The target is a bacterial toxin of the RelE/ParE family, part of a type II toxin-antitoxin system.

Target sequence: MKVKFSKNSVKFLNSLSDKEREKIRQKLKELVSAIEVSGLIPFRELDIKNLKGDWKGFLRFRIGKIRLIFKINIEDDELMIYEIDYRGGVYK

The starting design is a 68-residue helical minibinder: MTPNERRIARRVLRMIELFKRVTAGLSEEEKRTQANLATAVIRQIARRNRVRPSIAAALLRLLAEAAQ

Folding the sequences together gives this model.
């Protein structure tokens, strides 16, 4: 399964330290492996939830202080990262 | 059933059993999300491994029963 990133997600990743990027990479590997092995989303194990409102149909993955918004397209063998940002009011 | 199809069916049956355990404590929305994903995954596994349509259909019926 291939992981792809939106332009905004790439910009956010480039702003992170190497250590933070590596943590995200490892957590995404865990997610992809779980889906490939089980065919299931590890909601509890990886702190994943369904989003509502404007993001209805998307999933949220929390990694420390970082939030990822993603969607899975099994037909294309793809996990697409739409947004990455900091959880909570890190900014005003 | 060919040995390949038997191997794939066993893999899918384990996935369906795990689906039942994992979804027992999930909300209806989460369970629906899991069922839709599992359906797509099982179809893809069957297609990639050239499992006969009749066998794939039987496996998908088992998933649908497990989902409700």
């Amino acid at each position: 399964m291939k992981v792809k990133f939106s332009k905004n997600s790439v910009k956010f990743l480039n702003s992170l330290s190497d250590k933070e990027r590596e943590k995200i990479r490892q957590k995404l590997k865990e997610l992809v492996s779980a889906i490939e092995v089980s065919g299931l989303i590890p909601f509890r194990e990886l702190d994943i939830k369904n989003l509502k409102g404007d993001w209805k149909g998307f999933l949220r993955f929390r990694i420390g202080k970082i939030r990822l918004i993603f969607k899975i397209n099994i037909e294309d063998d793809e996990l697409m990262i739409y947004e990455i940002d900091y959880r909570g009011g890190v900014y005003k | 059933m060919t040995p390949n199809e038997r191997r794939i069916a066993r893999r899918v049956l384990r996935m369906i059993e795990l689906f039942k355990r994992v979804t027992a404590g999930l909300s209806e929305e989460e369970k629906r999300t899991q069922a839709n994903l599992a359906t797509a995954v099982i179809r893809q596994i069957a297609r990639r491994n050239r499992v006969r349509p009749s066998i794939a259909a039987a496996l998908l019926r088992l998933l649908a029963e497990a989902a409700q």

The site centres on a largely hydrophobic target loop running from G39 to P42, flanked by target S38 and F43. It extends to target I72 and I74, and to the polar target residues N50, K52, E75 and D77. The binder meets it with helices 1 and 2. Each mutant is made from the running best and compared with it, and all replacements are in the binder. Every structure and change in binding described here is predicted, not measured.

L18→Y is expected to weaken the complex with the target. In helix 1, the binder's leucine rests against target S38 and L40. Tyrosine reaches the same residues, while binder Q44 loses touch with target I74. The larger, more polar ring may shift how the binder sits, though the local contacts do not explain the loss. The starting design remains the running best.

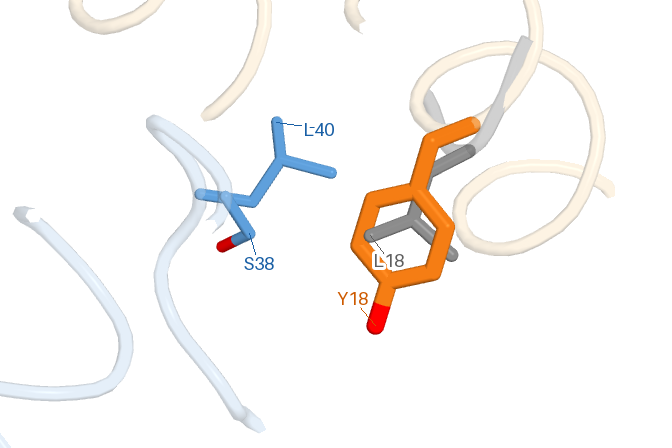
L18→Y beside target S38 and L40, with the old side chain in gray, the new one in orange and target residues in blue. Only one of the repeated predictions is pictured each time, with dashes for its possible hydrogen bonds; the text goes by what most predictions agree on, which may be fewer bonds.

Together, Q34→F, L37→R and A40→L greatly impair predicted binding. All lie in helix 2. Binder Q34 hydrogen-bonds to the backbone of target I41, binder L37 sits among target G39, L40, I41, I72 and I74, and binder A40 touches target I74. The mutant cannot be placed reliably on the target and is dropped. A lost hydrogen bond and a charge in a hydrophobic patch are both plausible causes.

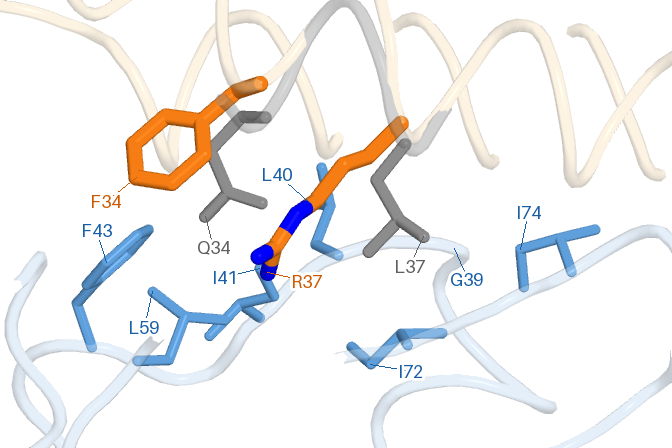
L37→R and Q34→F, laid onto the earlier design's pose, near target L40, I41, F43, I72 and I74.

The Q34→L mutant looks like a large step backward in predicted binding. It too has no dependable bound arrangement, this time from a single replacement. Leucine could in principle lie against target L40, I41 and F43 as glutamine does, but its side chain cannot hydrogen-bond to the backbone of target I41. This suggests that the amide helps fix helix 2 in position, and Q34 stays in the binder.

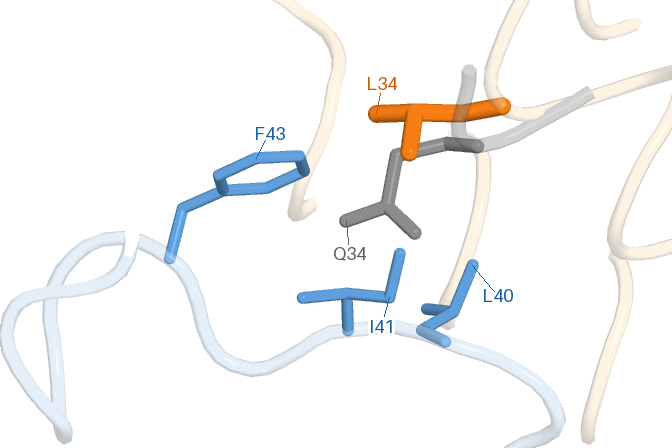
Q34→L, laid onto the earlier design's pose, with target L40, I41 and F43.

With A46→L in place, predicted binding rises. Neither side chain at this helix 2 position makes lasting contact with the target, but a backbone-to-backbone hydrogen bond appears between binder A38 and target G39. The effect is presumably indirect, perhaps through packing within the binder that settles the helix against the target loop. The mutant becomes the running best.

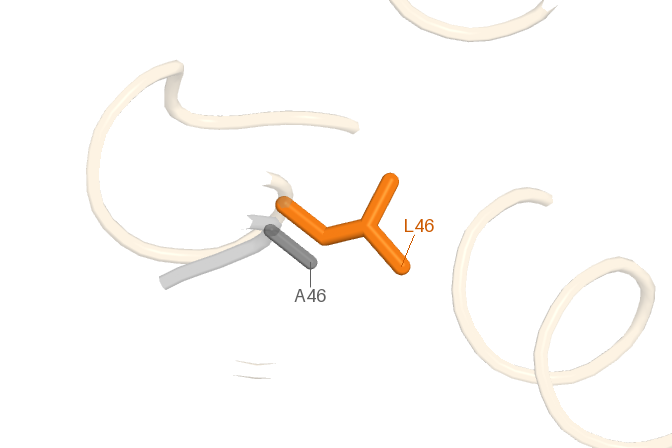
A46→L, with no target residue close enough to be drawn.

By the model's reckoning, the R50→G variant is about as good a binder as the running best. The position lies in the loop after helix 2, where neither arginine nor glycine engages the target. Its charge and side chain seem to matter little to the interface, and the replacement is not kept.

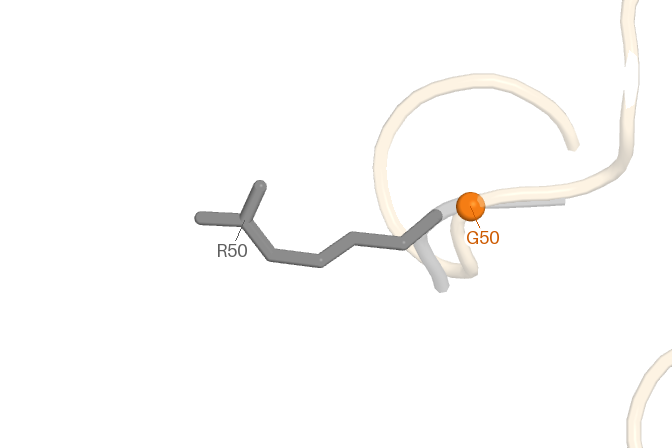
R50→G, with no target residue in range.

Modelling L26→Q, Q34→N and Q44→R together suggests far better binding. In the binder's first loop, L26 only grazes the target's R44, whereas glutamine hydrogen-bonds to the backbone of target I41. Binder N34, a shorter amide, keeps the bond to that same backbone and the contacts with target L40 and I41, while giving up target F43.

At binder position 44, glutamine touches target I74 and hydrogen-bonds to its backbone. Arginine keeps the contact but trades the bond for a salt bridge with target D77, which binder R48 relinquishes. The new polar links plausibly secure both ends of the helix's binding face, although no replacement can be credited alone. All three are carried forward.

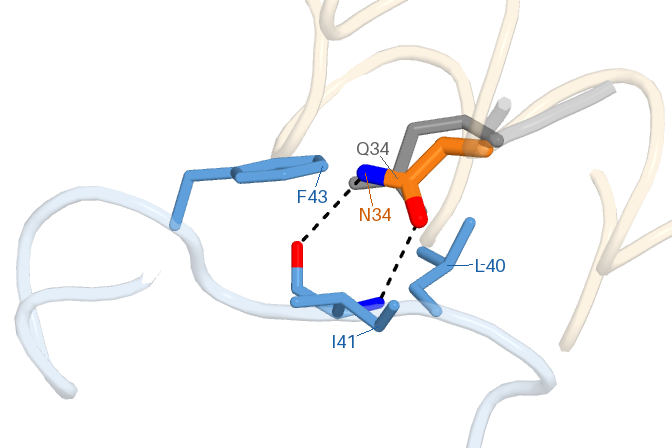
Q34→N beside target L40, I41 and F43.

The combination of F19→L, E30→I and V41→W is expected to weaken the complex severely. Binder L19 still meets target L40, and binder I30 still meets target F43. Tryptophan retains valine's contacts with target G39 and I74 and extends to target M1 and E36. Meanwhile binder R11 bonds to the backbone of target E36, and the packing of binder N34 shifts from target I41 to F43. The added contacts bring no net benefit, possibly because the bulky ring displaces helix 2. The mutant is discarded.

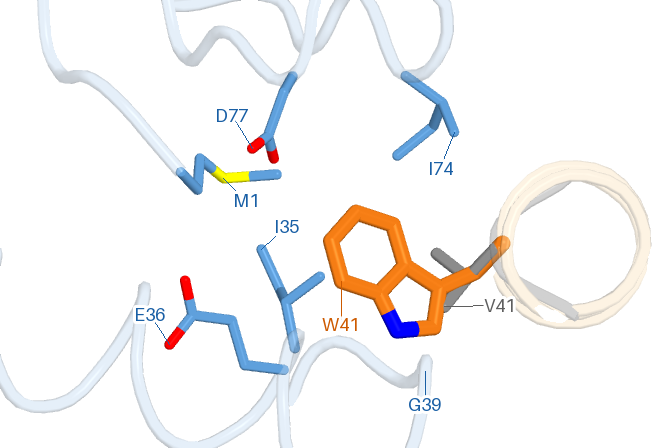
V41→W among target M1, E36, G39 and I74.

Introducing E29→D, N34→M and A40→F sharply impairs computed binding. Methionine lies against target L40, I41 and F43 but lacks asparagine's hydrogen bond, echoing Q34→L. Binder D29 loses glutamate's contact with target N50, while binder F40 reaches target D77 as well as I74. Binder T33 also parts from target F43 and N50, and binder L37 from target L40. The missing amide is a likely contributor, and none of the replacements is retained.

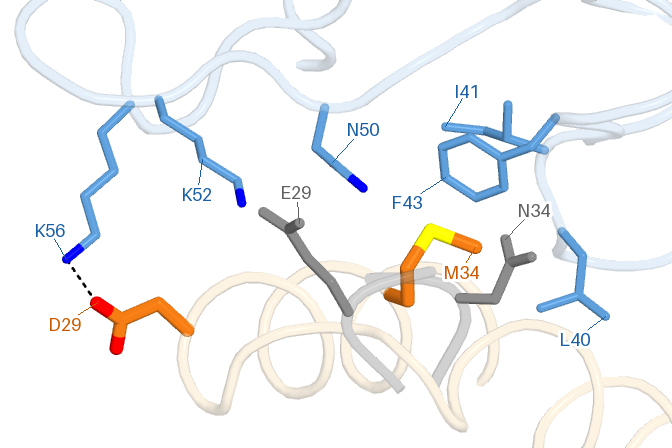
N34→M and E29→D with target L40, I41, F43, N50 and K52.

The mutant carrying L18→F, L37→M and A38→K looks like a major setback in the prediction. Methionine keeps target I41, I72 and I74 but loses leucine's contacts with target I35, G39 and L40. Binder K38 leans on target L40 without alanine's backbone bond to target G39, and binder F18 only brushes target S38. Binder M15 and V41 lose their contacts too, suggesting that the binder loosens from the target loop. The running best stands.

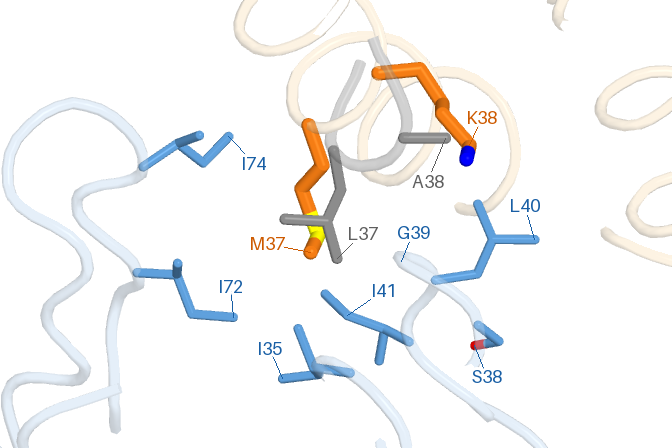
L37→M and A38→K near target G39, L40, I41, I72 and I74.

With L62→A in place, modelled binding stays about level. The position belongs to helix 3, and neither residue holds any contact with the target. Trimming this side chain appears neutral for the interface, which says little about the stability of the free binder. Leucine is retained.

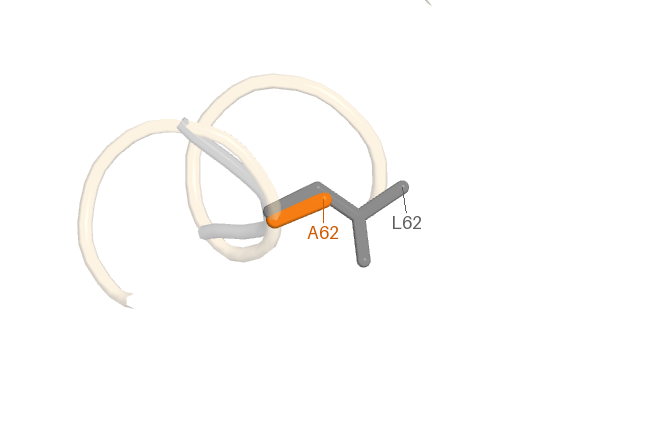
L62→A, with no target residue near enough to show.

The R47→A variant is computed to bind about as well as the running best. Binder R47, late in helix 2, forms a salt bridge with target E75 that alanine cannot make. That pair seems to contribute little, as is common for salt bridges exposed to water. The replacement is not adopted.

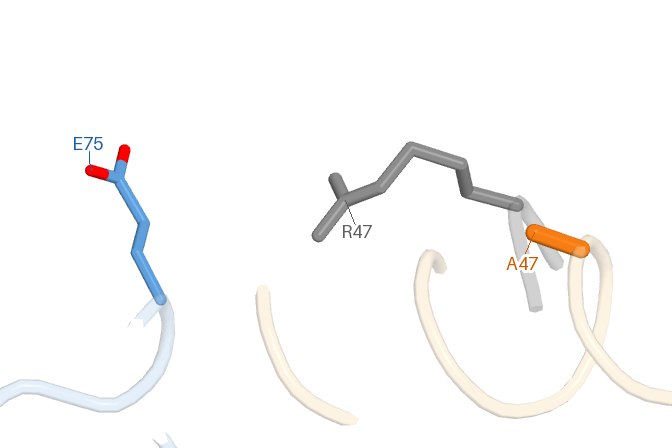
R47→A beside target E75.

Evaluating V22→Q, N34→V and L37→W suggests far poorer binding, as predicted affinity drops steeply. In the running best, binder V22 touches target L40, binder N34 bonds to the backbone of target I41, and binder L37 fills the space between the target loop and target I72 and I74. No trustworthy placement emerges for the mutant, so its contacts are unknown. Added polarity, a lost amide and excess bulk could each contribute, and the set is rejected.

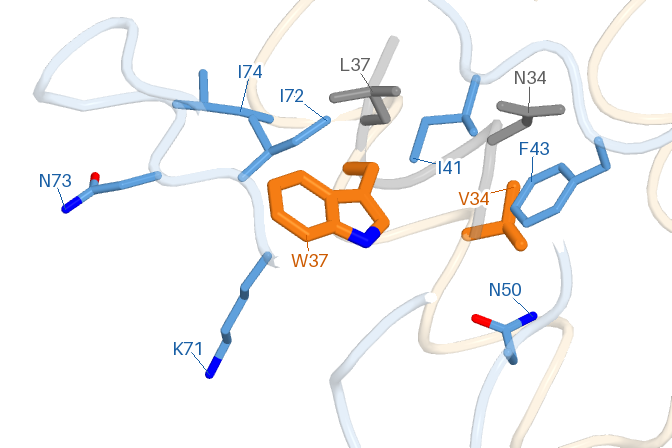
L37→W and N34→V, laid onto the earlier design's pose, near target I41, F43, I72 and I74.

E29→D alone is expected to leave the complex essentially unchanged. Near the start of helix 2, glutamate rests against target N50, and the shorter aspartate keeps that contact and adds a hydrogen bond. Either acid seems acceptable, which points to N34→M, A40→F or the combination as the source of the earlier loss involving E29→D. The binder keeps E29.

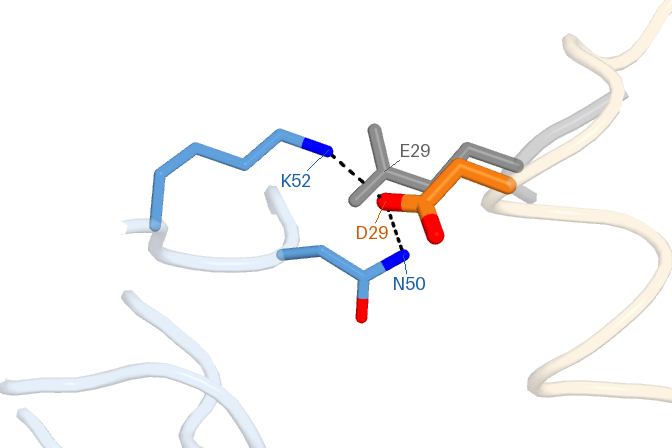
E29→D with target N50 and K52.

K20→P improves predicted binding to the target. Neither residue at this helix 1 position touches the target consistently, but binder N34 gains contact with target F43. Proline usually bends or breaks a helix, so it may adjust how the binder's helices sit together. The contacts do not fully explain the gain. The mutant becomes the running best.

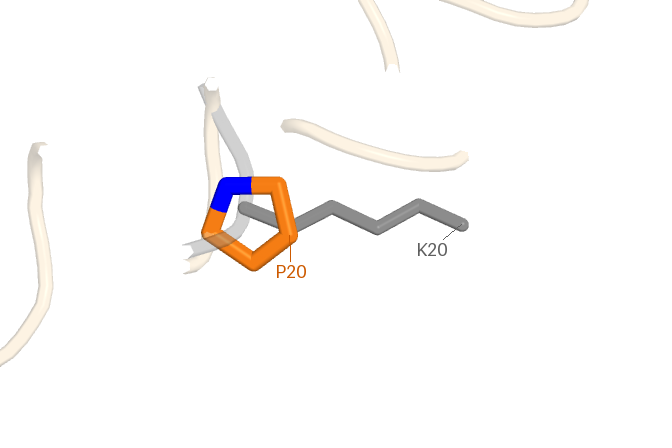
K20→P, with no target residue within drawing distance.

The mutant with F19→H, L37→I and R44→M looks like a step backward in modelled binding. Histidine still meets target L40, but isoleucine keeps only target I41 from leucine's broad patch, perhaps because it branches closer to the backbone. Methionine loses arginine's salt bridge with target D77 and its hydrogen bond to the backbone of target I74, both present in the running best. Binder R48 takes over the salt bridge and binder T23 reaches target L40, apparently without making up the difference. The mutant is set aside.

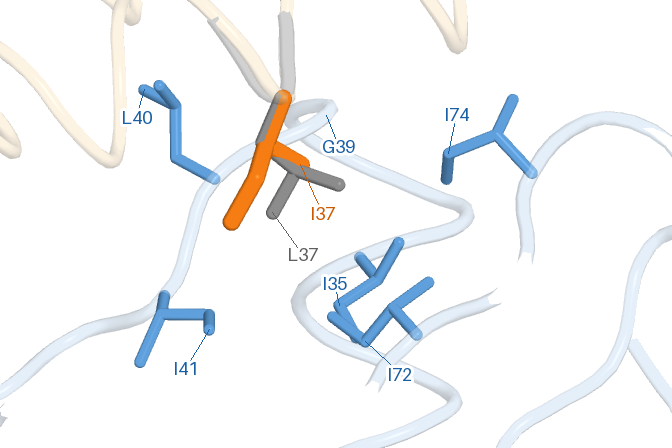
L37→I among target G39, L40, I41, I72 and I74.

With V41→I in place, predicted binding holds roughly steady. Isoleucine touches target G39 and I74 just as valine does, although binder L37 loses its contact with target G39. The position seems to tolerate one extra carbon without profiting from it, and valine stays.

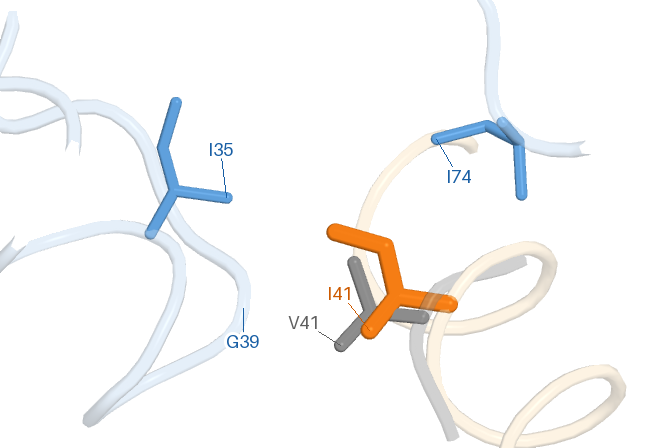
V41→I beside target I35, G39 and I74.

According to the model, the variant with E30→S, L37→V and R44→K is a weaker binder than the running best. Serine keeps target F43 and adds a hydrogen bond to target N50, but valine scarcely reaches the patch that leucine fills. Lysine preserves the salt bridge with target D77 while losing arginine's hold on target I74. Binder Q26 also loses its bond to target I41, and binder V41 its contact with target I74. Insufficient reach at binder positions 37 and 44 is a reasonable explanation, and the running best is unchanged.

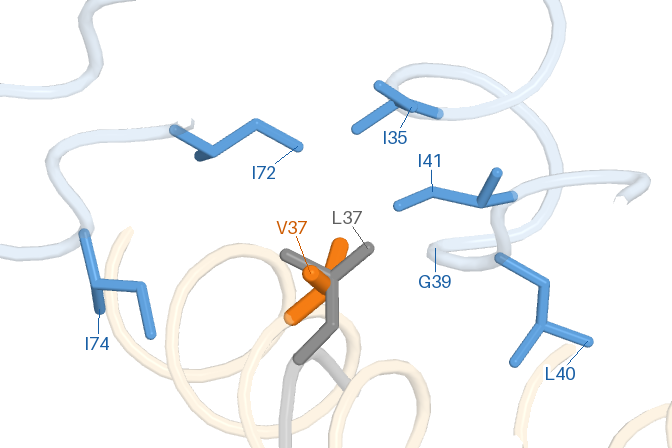
L37→V with target I35, G39, I41, I72 and I74.

Modelling Q26→M, E30→I and R44→Y points to much poorer binding. Methionine cannot make glutamine's bond to the backbone of target I41. Tyrosine lies against target I74 and D77 without arginine's hydrogen bond or salt bridge, while isoleucine maintains contact with target F43. Binder R11 gains a bond to the backbone of target E36, but binder L18 and N34 lose packing against target S38 and I41, respectively. The lost polar links probably matter most, and nothing is carried forward.

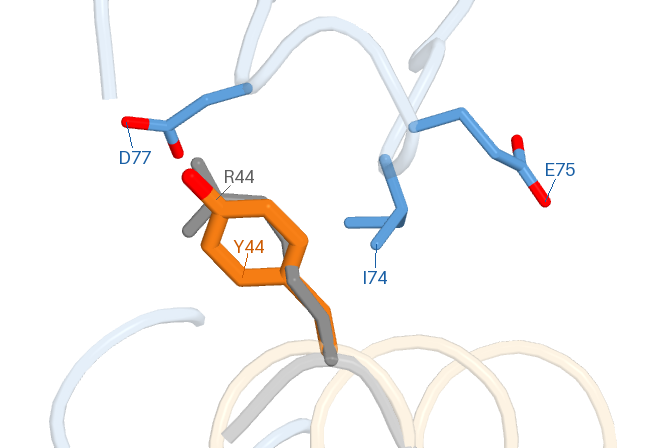
R44→Y beside target I74, E75 and D77.

Combining E29→D, V41→W and R44→W is expected to weaken the complex greatly. Aspartate hydrogen-bonds to target N50 but lacks the salt bridge that glutamate makes here with target K52. Binder W41 keeps target I74 and leaves target G39 for M1 and E36. Binder W44 covers target I74 and D77 with none of arginine's polar bonds. Because E29→D alone is about neutral in an earlier design, the tryptophans are the likelier cause. The mutant is not kept.

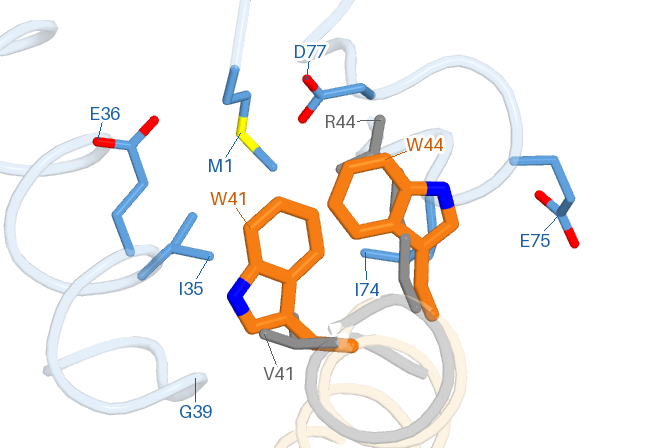
V41→W and R44→W near target M1, E36, G39, I74 and D77.

The best design overall carries K20→P, L26→Q, Q34→N, Q44→R and A46→L, and is predicted to bind far better than the starting design.

Final sequence: MTPNERRIARRVLRMIELFPRVTAGQSEEEKRTNANLATAVIRRILRRNRVRPSIAAALLRLLAEAAQ

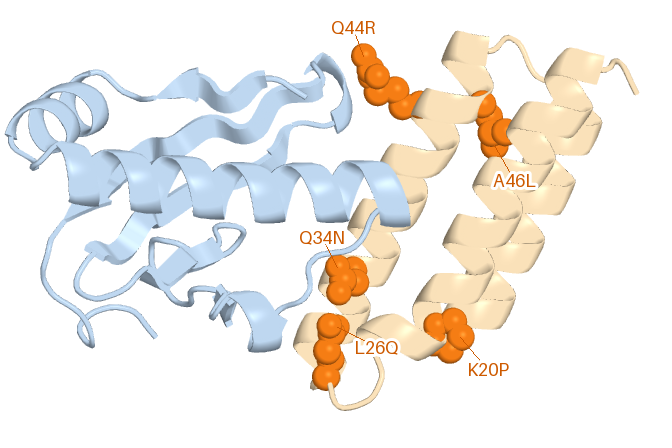
The whole final complex, with the target in pale blue, the binder in pale orange and side chains that differ from the start as orange spheres.

The predictions favor a closely fitted hydrophobic centre secured by polar bonds to the target's backbone. Binder position 34 calls for an amide, asparagine or glutamine, that bonds to target I41. Position 37 is best served by leucine, spanning the target loop and target I72 and I74, although its alternatives all come with other replacements. Valine or isoleucine suits binder position 41. Binder M15 and L18 cover target S38, binder F19 and V22 cover target L40, and binder T33 links target F43 and N50.

Around that centre, the predictions favor binder Q26, bonding to the backbone of target I41, and binder R44, engaging both target I74 and D77, a benefit seen jointly with N34. Binder P20 and L46 appear to help indirectly, whereas the single replacements at positions 29, 47, 50 and 62 make little difference. The modelled results argue against nonpolar side chains at binder position 34 and, less directly, against reshaping L37, placing tryptophan at 41, or exchanging the binder's R44 for a hydrophobic or aromatic residue.